The target is NADH oxidase from the Terrabacteria group: MGDCATVYDNARKDTSYIALASNAVRTGIVGAYNACGHELEGIGVQGSNGISIYGLHMVSTGLTLEKAKAAGYNAVETGFNDLQKPEFMKHDNYEVAIKIVFDKDSREILGAQMVSRDSAISMGIHMFSLAIQEHVTIEKLALTDLFFLPHFNKPYNYITMAALTAEK

The starting nanobody, numbered sequentially along the chain: QVQLQESGGGLVQPGGSLRLSCAASGFTFSRSNMRWYRQAPGEEREFVAFITYDGLTTNYADSVKGRFTISRDNGKNTLYLQMNSLKPEDTAVYFCVASPTLTTLSWGQGTQVTVSS

Structure prediction before any mutation:
């Protein structure tokens, strides 16, 4: 049961985030991209994790594509990049990049990652943590009733779009 | 320690039916999604069917849709696969697979199903 031991290391990784964030605050976005691109490993039971550096937020939960494959899943990923709000909303409207990992056989969501200057992704990743816990499929995510209001999001936001474009 | 024991395999004629069972212990069965996979000689393992822990969501490989039904009895810690309209190409060792945690897939030893005249 090596995976259970990782759950309690999240608290230790949170301390490491603080130290990394301090370094990244002075060194800028490059450090945050490197941390996000390689090493959101060791993400607890759902493995929820996050880092915020110079206004760039990076959050993840569950398994990366590579960890899902290593665990024996027929894992694939889907992704989408889009503005948080409609293009005509010029204030506080940031791009969001999302990746969702799911099992091609069962269609269960196994993991998700988001990167944005929009801090709302911190709440979005918690939805994915619950989705993994409850064995939600990528199709059910695509059909999830997400509200639309231009102040908050697009009619077909990046979450729905990523799910709709998922490999069959 | 996860234990999965498949049973119910055997020899059957084309068009016949079999019901496989998988007795599970060593984990909380009612919190684990379950799967059936199969493997024919010289071939890769192939997905057959999936069922969520509560039994409300299922998924099937295209090759078995409409012929196979996955089910579970959480009161008996048992997974089932009802196989109808069996074809020679369904001949394989069938494996019960549990996912007690996100990072763990546990496999049974398998039961042989042979569809032949």
């Amino acid at each position: 049961m090596g995976d259970c031991a990782t759950v309690y290391d999240n608290a230790r990784k949170d301390t490491s985030y603080i130290a990394l964030a301090s370094n990244a605050v002075r060194t800028g976005i490059v450090g945050a991209y490197n941390a996000c691109g390689h090493e959101l490993e060791g993400i607890g039971v759902q493995g929820s994790n996050g880092i915020s550096i110079y206004g760039l937020h990076m959050v993840s939960t569950g398994l990366t594509l590579e960890k899902a494959k290593a665990a024996g899943y027929n894992a694939v990923e889907t992704g989408f990049n889009d503005l948080q709000k409609p293009e005509f909303m010029k204030h506080d409207n940031y791009e969001v990049a999302i990746k969702i990992v799911f099992d091609k056989d069962s269609r269960e969501i196994l993991g998700a990652q988001m990167v944005s200057r929009d801090s709302a992704i911190s709440m979005g990743i918690h939805m994915f943590s619950l989705a993994i816990q409850e064995h939600v499929t990528i199709e059910k995510l695509a059909l999830t009733d997400l509200f639309f209001l231009p102040h908050f999001n697009k009619p077909y936001n990046y979450i729905t779009m990523a799910a709709l474009t998922a490999e069959k | 320690q996860v234990q999965l024991q498949e049973s119910g395999g055997g020899l059957v004629q084309p068009g016949g039916s079999l019901r496989l069972s998988c007795a599970a212990s060593g984990f909380t069965f009612s919190r684990s999604n379950m799967r059936w996979y199969r493997q024919a000689p010289g071939e890769e393992r192939e997905f057959v069917a999936f069922i969520t822990y509560d039994g409300l969501t299922t998924n099937y490989a295209d090759s078995v849709k409409g012929r196979f039904t996955i089910s579970r009895d959480n009161g008996k810690n048992t997974l089932y696969l009802q196989m109808n309209s069996l074809k020679p190409e369904d001949t394989a060792v069938y494996f019960c697979v549990a996912s007690p945690t996100l990072t763990t897939l546990s496999w049974g030893q398998g039961t042989q199903v042979t569809v032949s005249s």

All structures and binding outcomes here come from computation, and none has been measured.

## Step 1: N33I, T57A and T103I

With N33I (CDR1), T57A (CDR2) and T103I (CDR3), the nanobody is predicted to bind far worse than the starting design, our first incumbent. Binder N33 hydrogen-bonds to target E108 and H135, and binder T57 to target K140, while binder T103 only grazes target L63 and A71. The new side chains cannot make those bonds, which may matter, but the variant has no reliable pose and no single mutation can be blamed.

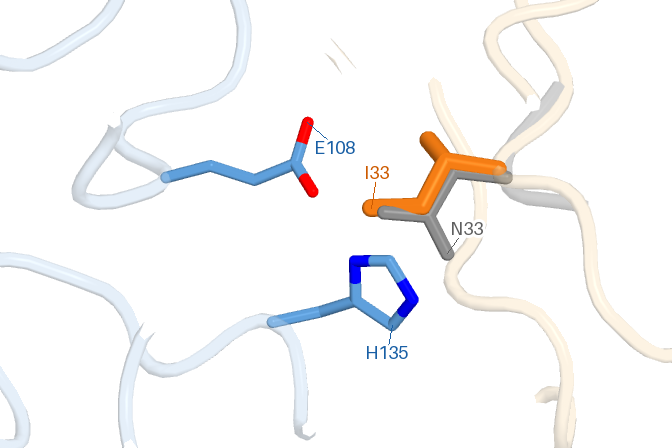
N33I overlaid on the earlier pose near target E108 and H135, with the old side chain gray, the new one orange and target residues blue. Only one of the repeated predictions is pictured each time, with dashes for its possible hydrogen bonds; the discussion ignores those that don't recur across predictions.

## Step 2: T103P

T103P alone underperforms badly in silico. The binder's threonine has little contact to lose, yet the proline variant cannot be placed with confidence. Proline restricts the backbone and might not suit this version of CDR3, though the contacts offer no explanation.

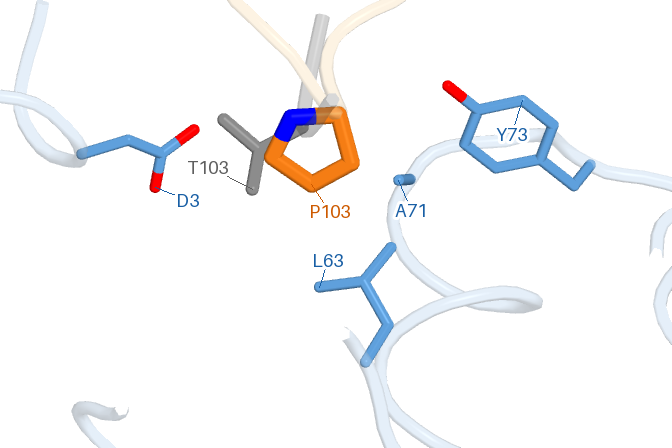
T103P overlaid on the earlier pose, with target L63, A71 and Y73.

## Step 3: N59D

N59D, in CDR2, is predicted to impair binding severely. Binder N59 hydrogen-bonds to the backbone of target D105. Aspartate has nearly the same shape, but lacks the amide donor and brings negative charge toward an acidic residue. Either could explain why no dependable pose emerges.

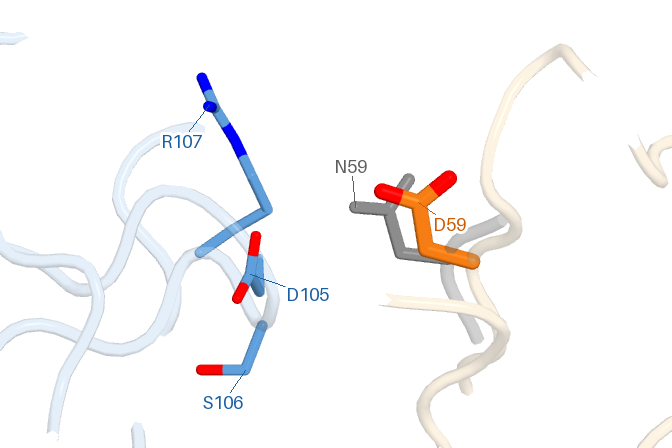
N59D beside target D105, S106 and R107.

## Step 4: Y53W, T101R and L105N

Combining Y53W in CDR2 with T101R and L105N in CDR3 is predicted to be very harmful. In the incumbent, Y53 hydrogen-bonds to target E134 and rests against H135. Binder T101 brushes target Y73, and binder L105 lies against target G72 and Y73. Added bulk or lost hydrophobic contact could be responsible, but the pose is uncertain and the effects cannot be separated.

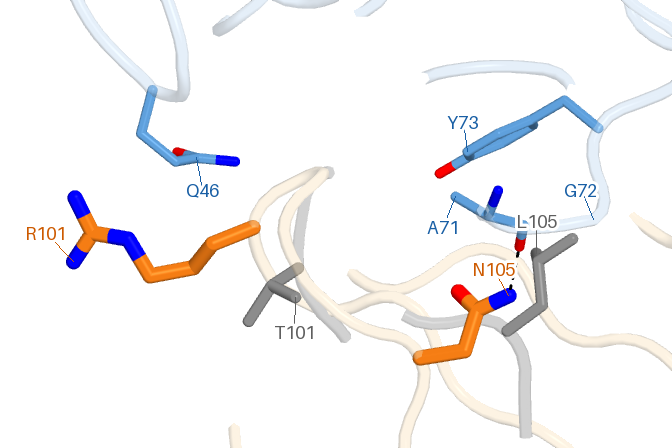
T101R and L105N with target Q46, A71, G72 and Y73.

## Step 5: F50D

The CDR2 mutation F50D is predicted to bind far worse. The binder's phenylalanine sits against target S106 and E108, so aspartate would put a negative charge next to a glutamate. Repulsion is plausible, although there is no trustworthy pose to check.

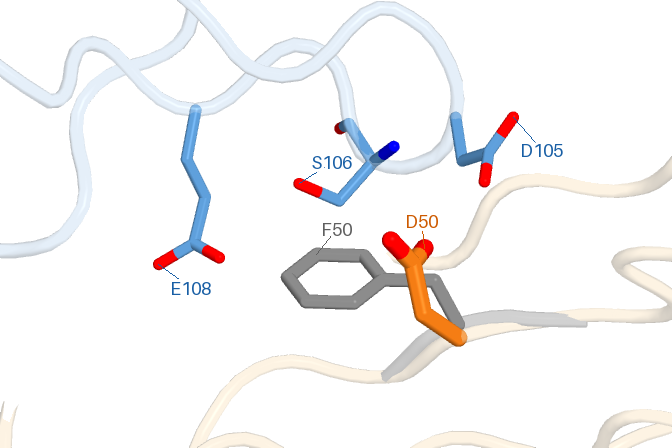
F50D overlaid on the earlier pose, with target D105, S106 and E108.

## Step 6: Y53D

Y53D outperforms the starting design in silico and becomes the incumbent. The tyrosine's bond to target E134 and its ring contact with H135 give way to a hydrogen bond between aspartate and H135. Binder R35 also gains contact with target Y73. A short acceptor apparently suits this histidine, and an aromatic ring seems unnecessary.

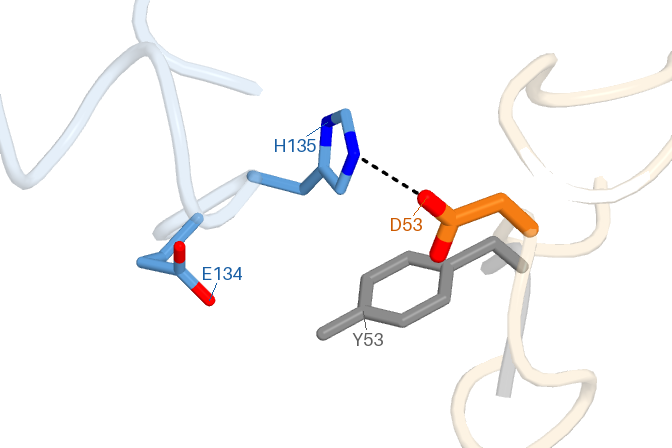
Y53D beside target E134 and H135.

## Step 7: N33S, L102F and T103P

Together, N33S in CDR1 and L102F and T103P in CDR3 are predicted to improve binding, and all are carried forward. Binder S33 keeps the hydrogen bond to target E108 and touches H135 without bonding to it. Binder F102 occupies the same largely hydrophobic patch as leucine, formed by target G62, L63, L110 and I132. The backbone bond to target Y73 passes from binder position 102 to P103, which also nestles against target L63.

Elsewhere, the backbone of binder R31 gains a bond to target H135, and binder D53 lies against that histidine, close to the like charge of E134. Binder R35 loses its Y73 contact and its salt bridge to target D103. No mutation can take sole credit, but compare step 2: the proline's effect evidently depends on the surrounding sequence.

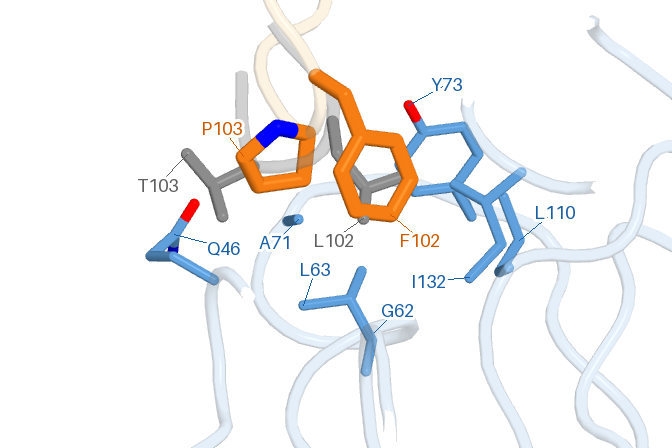
L102F and T103P with target G62, L63, Y73, L110 and I132.

## Step 8: F50N

F50N underperforms the new incumbent in silico. Asparagine keeps contact with target S106 but loses E108. Binder R35 regains its salt bridge to target D103 and bonds to S106, while framework Y37 settles against target D105. These look like gains, so the contacts do not account for the result.

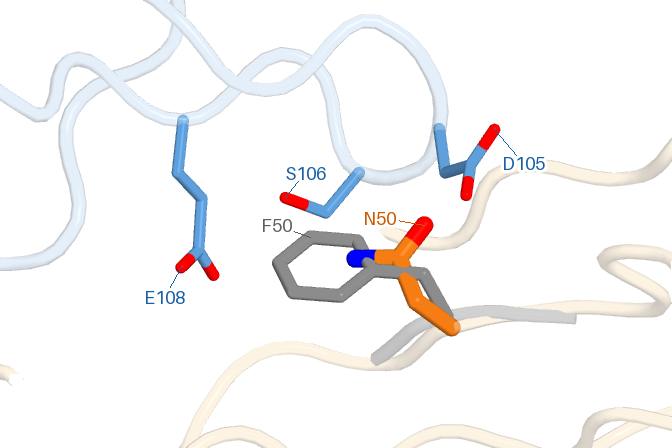
F50N beside target D105, S106 and E108.

## Step 9: S33Q

S33Q is predicted to impair binding sharply. Glutamine keeps serine's bond to target E108 and adds one to H135, and binder R35 recovers target D103. However, R35 loses its salt bridge to E108, binder F50 loses touch with that glutamate, and binder R31 loses its backbone bond to H135. The longer side chain probably makes its own bonds at its neighbors' expense.

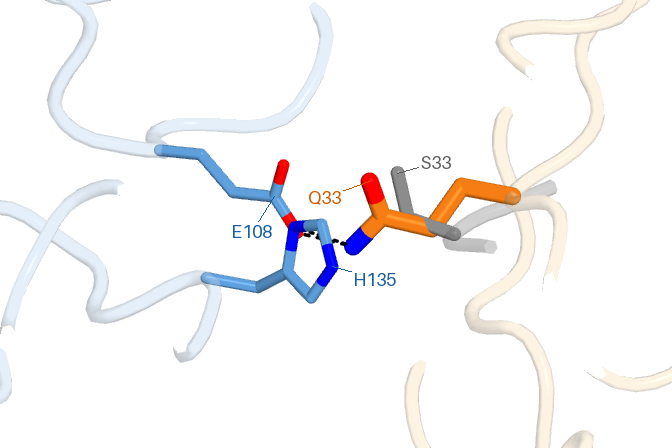
S33Q beside target E108 and H135.

## Step 10: S32E, D53I and N59M

A variant with S32E in CDR1 and D53I and N59M in CDR2 is predicted to bind much worse. Binder S32 only skims target H135, binder D53 rests against it, and binder N59 bonds to the backbone of target D105. Methionine cannot replace that bond, echoing step 3, but with several changes and no credible pose the cause stays open.

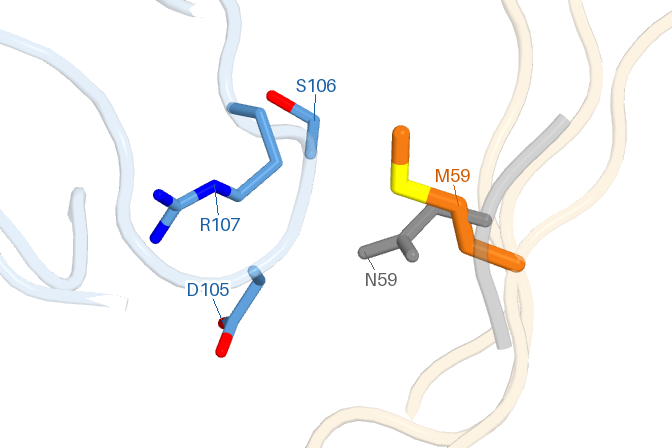
N59M beside target D105, S106 and R107.

## Step 11: F50L

F50L is predicted to be very harmful. Leucine looks like a conservative replacement for the ring lying against target S106 and E108, yet the variant finds no convincing pose. Hydrophobicity alone is apparently not enough here.

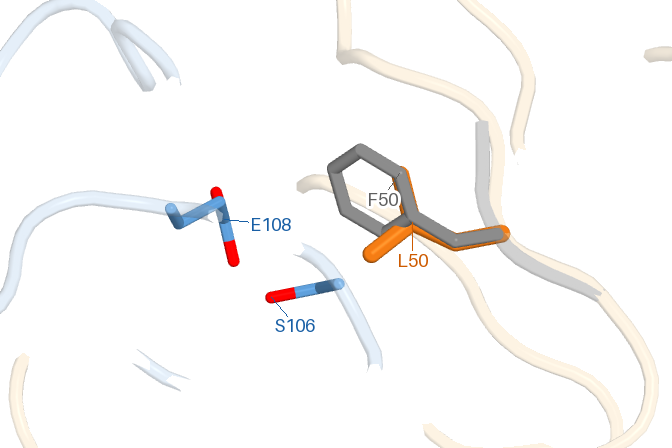
F50L overlaid on the earlier pose, with target S106 and E108.

## Step 12: F50S

F50S is predicted to bind better and joins the incumbent. Serine touches target S106 but not E108. Binder R35 regains its salt bridge to target D103, binder Y37 leans on target D105, and binder D53 is no longer close to target E134.

A small, neutral side chain may leave its neighbors room to settle. Still, asparagine produces much the same gains and underperforms, while leucine and aspartate fare far worse than the larger phenylalanine, so neither size nor contacts fully explain the preference.

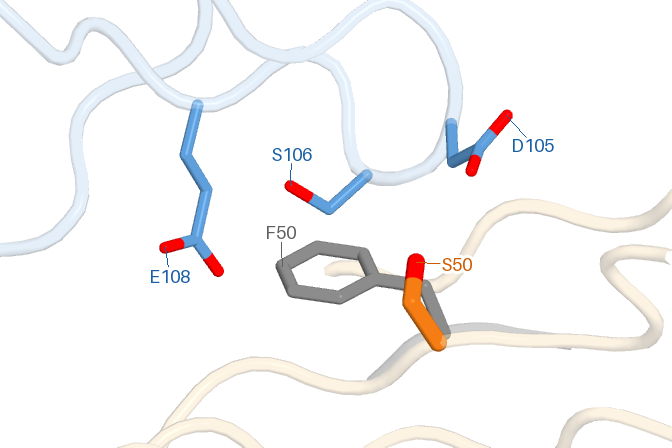
F50S beside target D105, S106 and E108.

## Step 13: T52S

In CDR2, T52S is predicted to impair binding. The binder's threonine makes only glancing contact with target E108 and H135, and serine makes none consistently. The missing methyl group may help fill the interface edge or steady the loop.

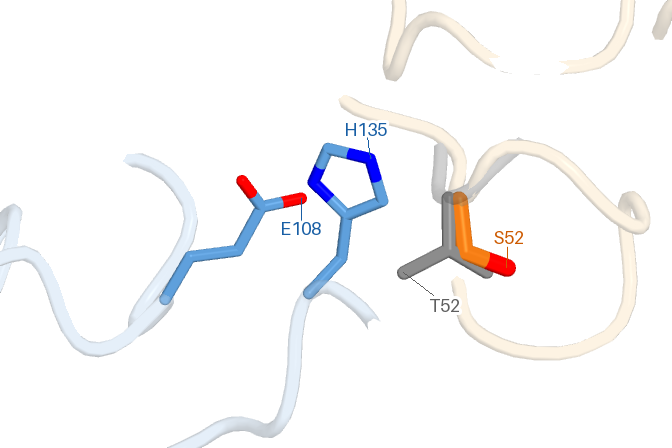
T52S near target E108 and H135.

## Step 14: L105W

The CDR3 mutation L105W underperforms by a wide margin in silico. Tryptophan keeps leucine's contacts with target G72 and Y73 and adds a hydrogen bond to Y73. Meanwhile, binder P103 loses its backbone bond to that tyrosine, and binder Y37 no longer rests against target D105. The bulky ring probably shifts an otherwise good fit.

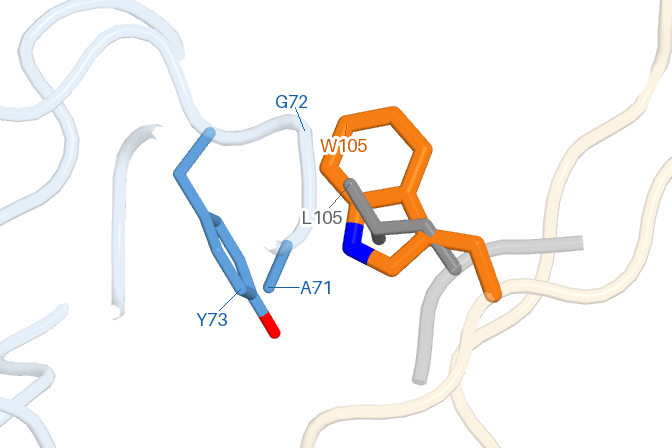
L105W beside target A71, G72 and Y73.

## Step 15: L105P

L105P is also predicted to bind far worse. Proline still touches target Y73 but loses G72, and it may constrain the end of CDR3. Taken with step 14, this suggests that leucine's size and shape fit this surface well.

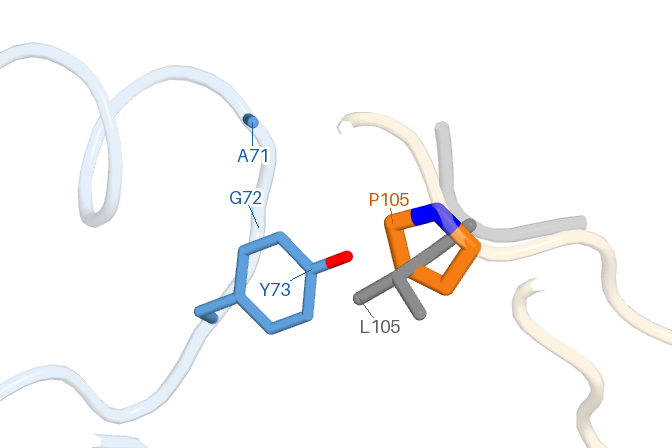
L105P beside target A71, G72 and Y73.

## Step 16: S99Q

S99Q, in CDR3, is predicted to be helpful and is kept. The binder's serine hardly reaches target Y73, whereas glutamine hydrogen-bonds to it. The extra length seems to bridge a gap, and unlike in steps 9 and 14, the new bond comes with no apparent loss elsewhere.

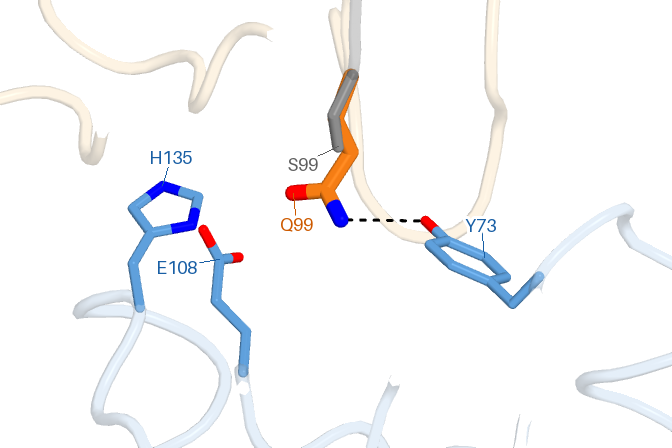
S99Q with target Y73, E108 and H135.

## The resulting design

The best design overall carries N33S, F50S, Y53D, S99Q, L102F and T103P. It has a confidently modelled interface and is predicted to bind far better than the start.

Its sequence is: QVQLQESGGGLVQPGGSLRLSCAASGFTFSRSSMRWYRQAPGEEREFVASITDDGLTTNYADSVKGRFTISRDNGKNTLYLQMNSLKPEDTAVYFCVAQPTFPTLSWGQGTQVTVSS

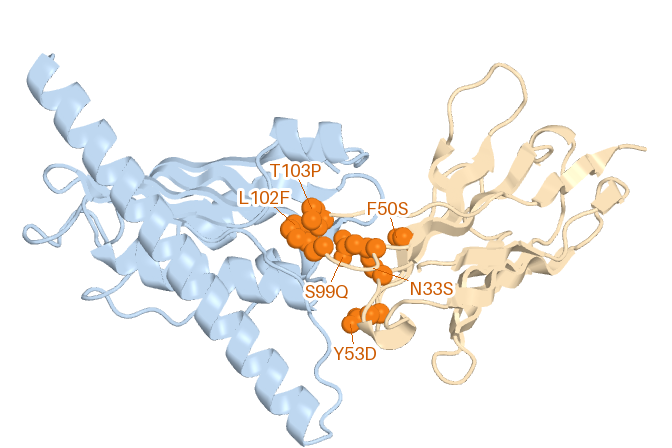
The whole final complex, with the target pale blue, the binder pale orange and the side chains that differ from the start as orange spheres.

## What this target wants

Along the target's acidic stretch, the predictions favor positive charge and hydrogen-bond donors. Binder R35 pairs with target D103 and E108, binder Y37 and F47 flank target D105, and binder N59 bonds to its backbone. Serine is the best residue tried at binder position 50.

Around target H135, they favor compact polar residues: binder S33, T52 and D53. At the edge, binder R31 forms a salt bridge with target E134 and binder T57 bonds to target K140, though neither is tested alone.

In CDR3, the favored arrangement puts F102 on the target's L63, L110 and I132 patch, with P103 beside it, a pair predicted to help only in combination with S33. Binder Q99, the P103 backbone and L105 all engage target Y73.

The predictions argue against aspartate at binder positions 50 and 59, leucine or asparagine at 50, glutamine at 33, serine at 52, and tryptophan or proline at 105. They also caution against adding a hydrogen bond that costs neighboring residues their contacts.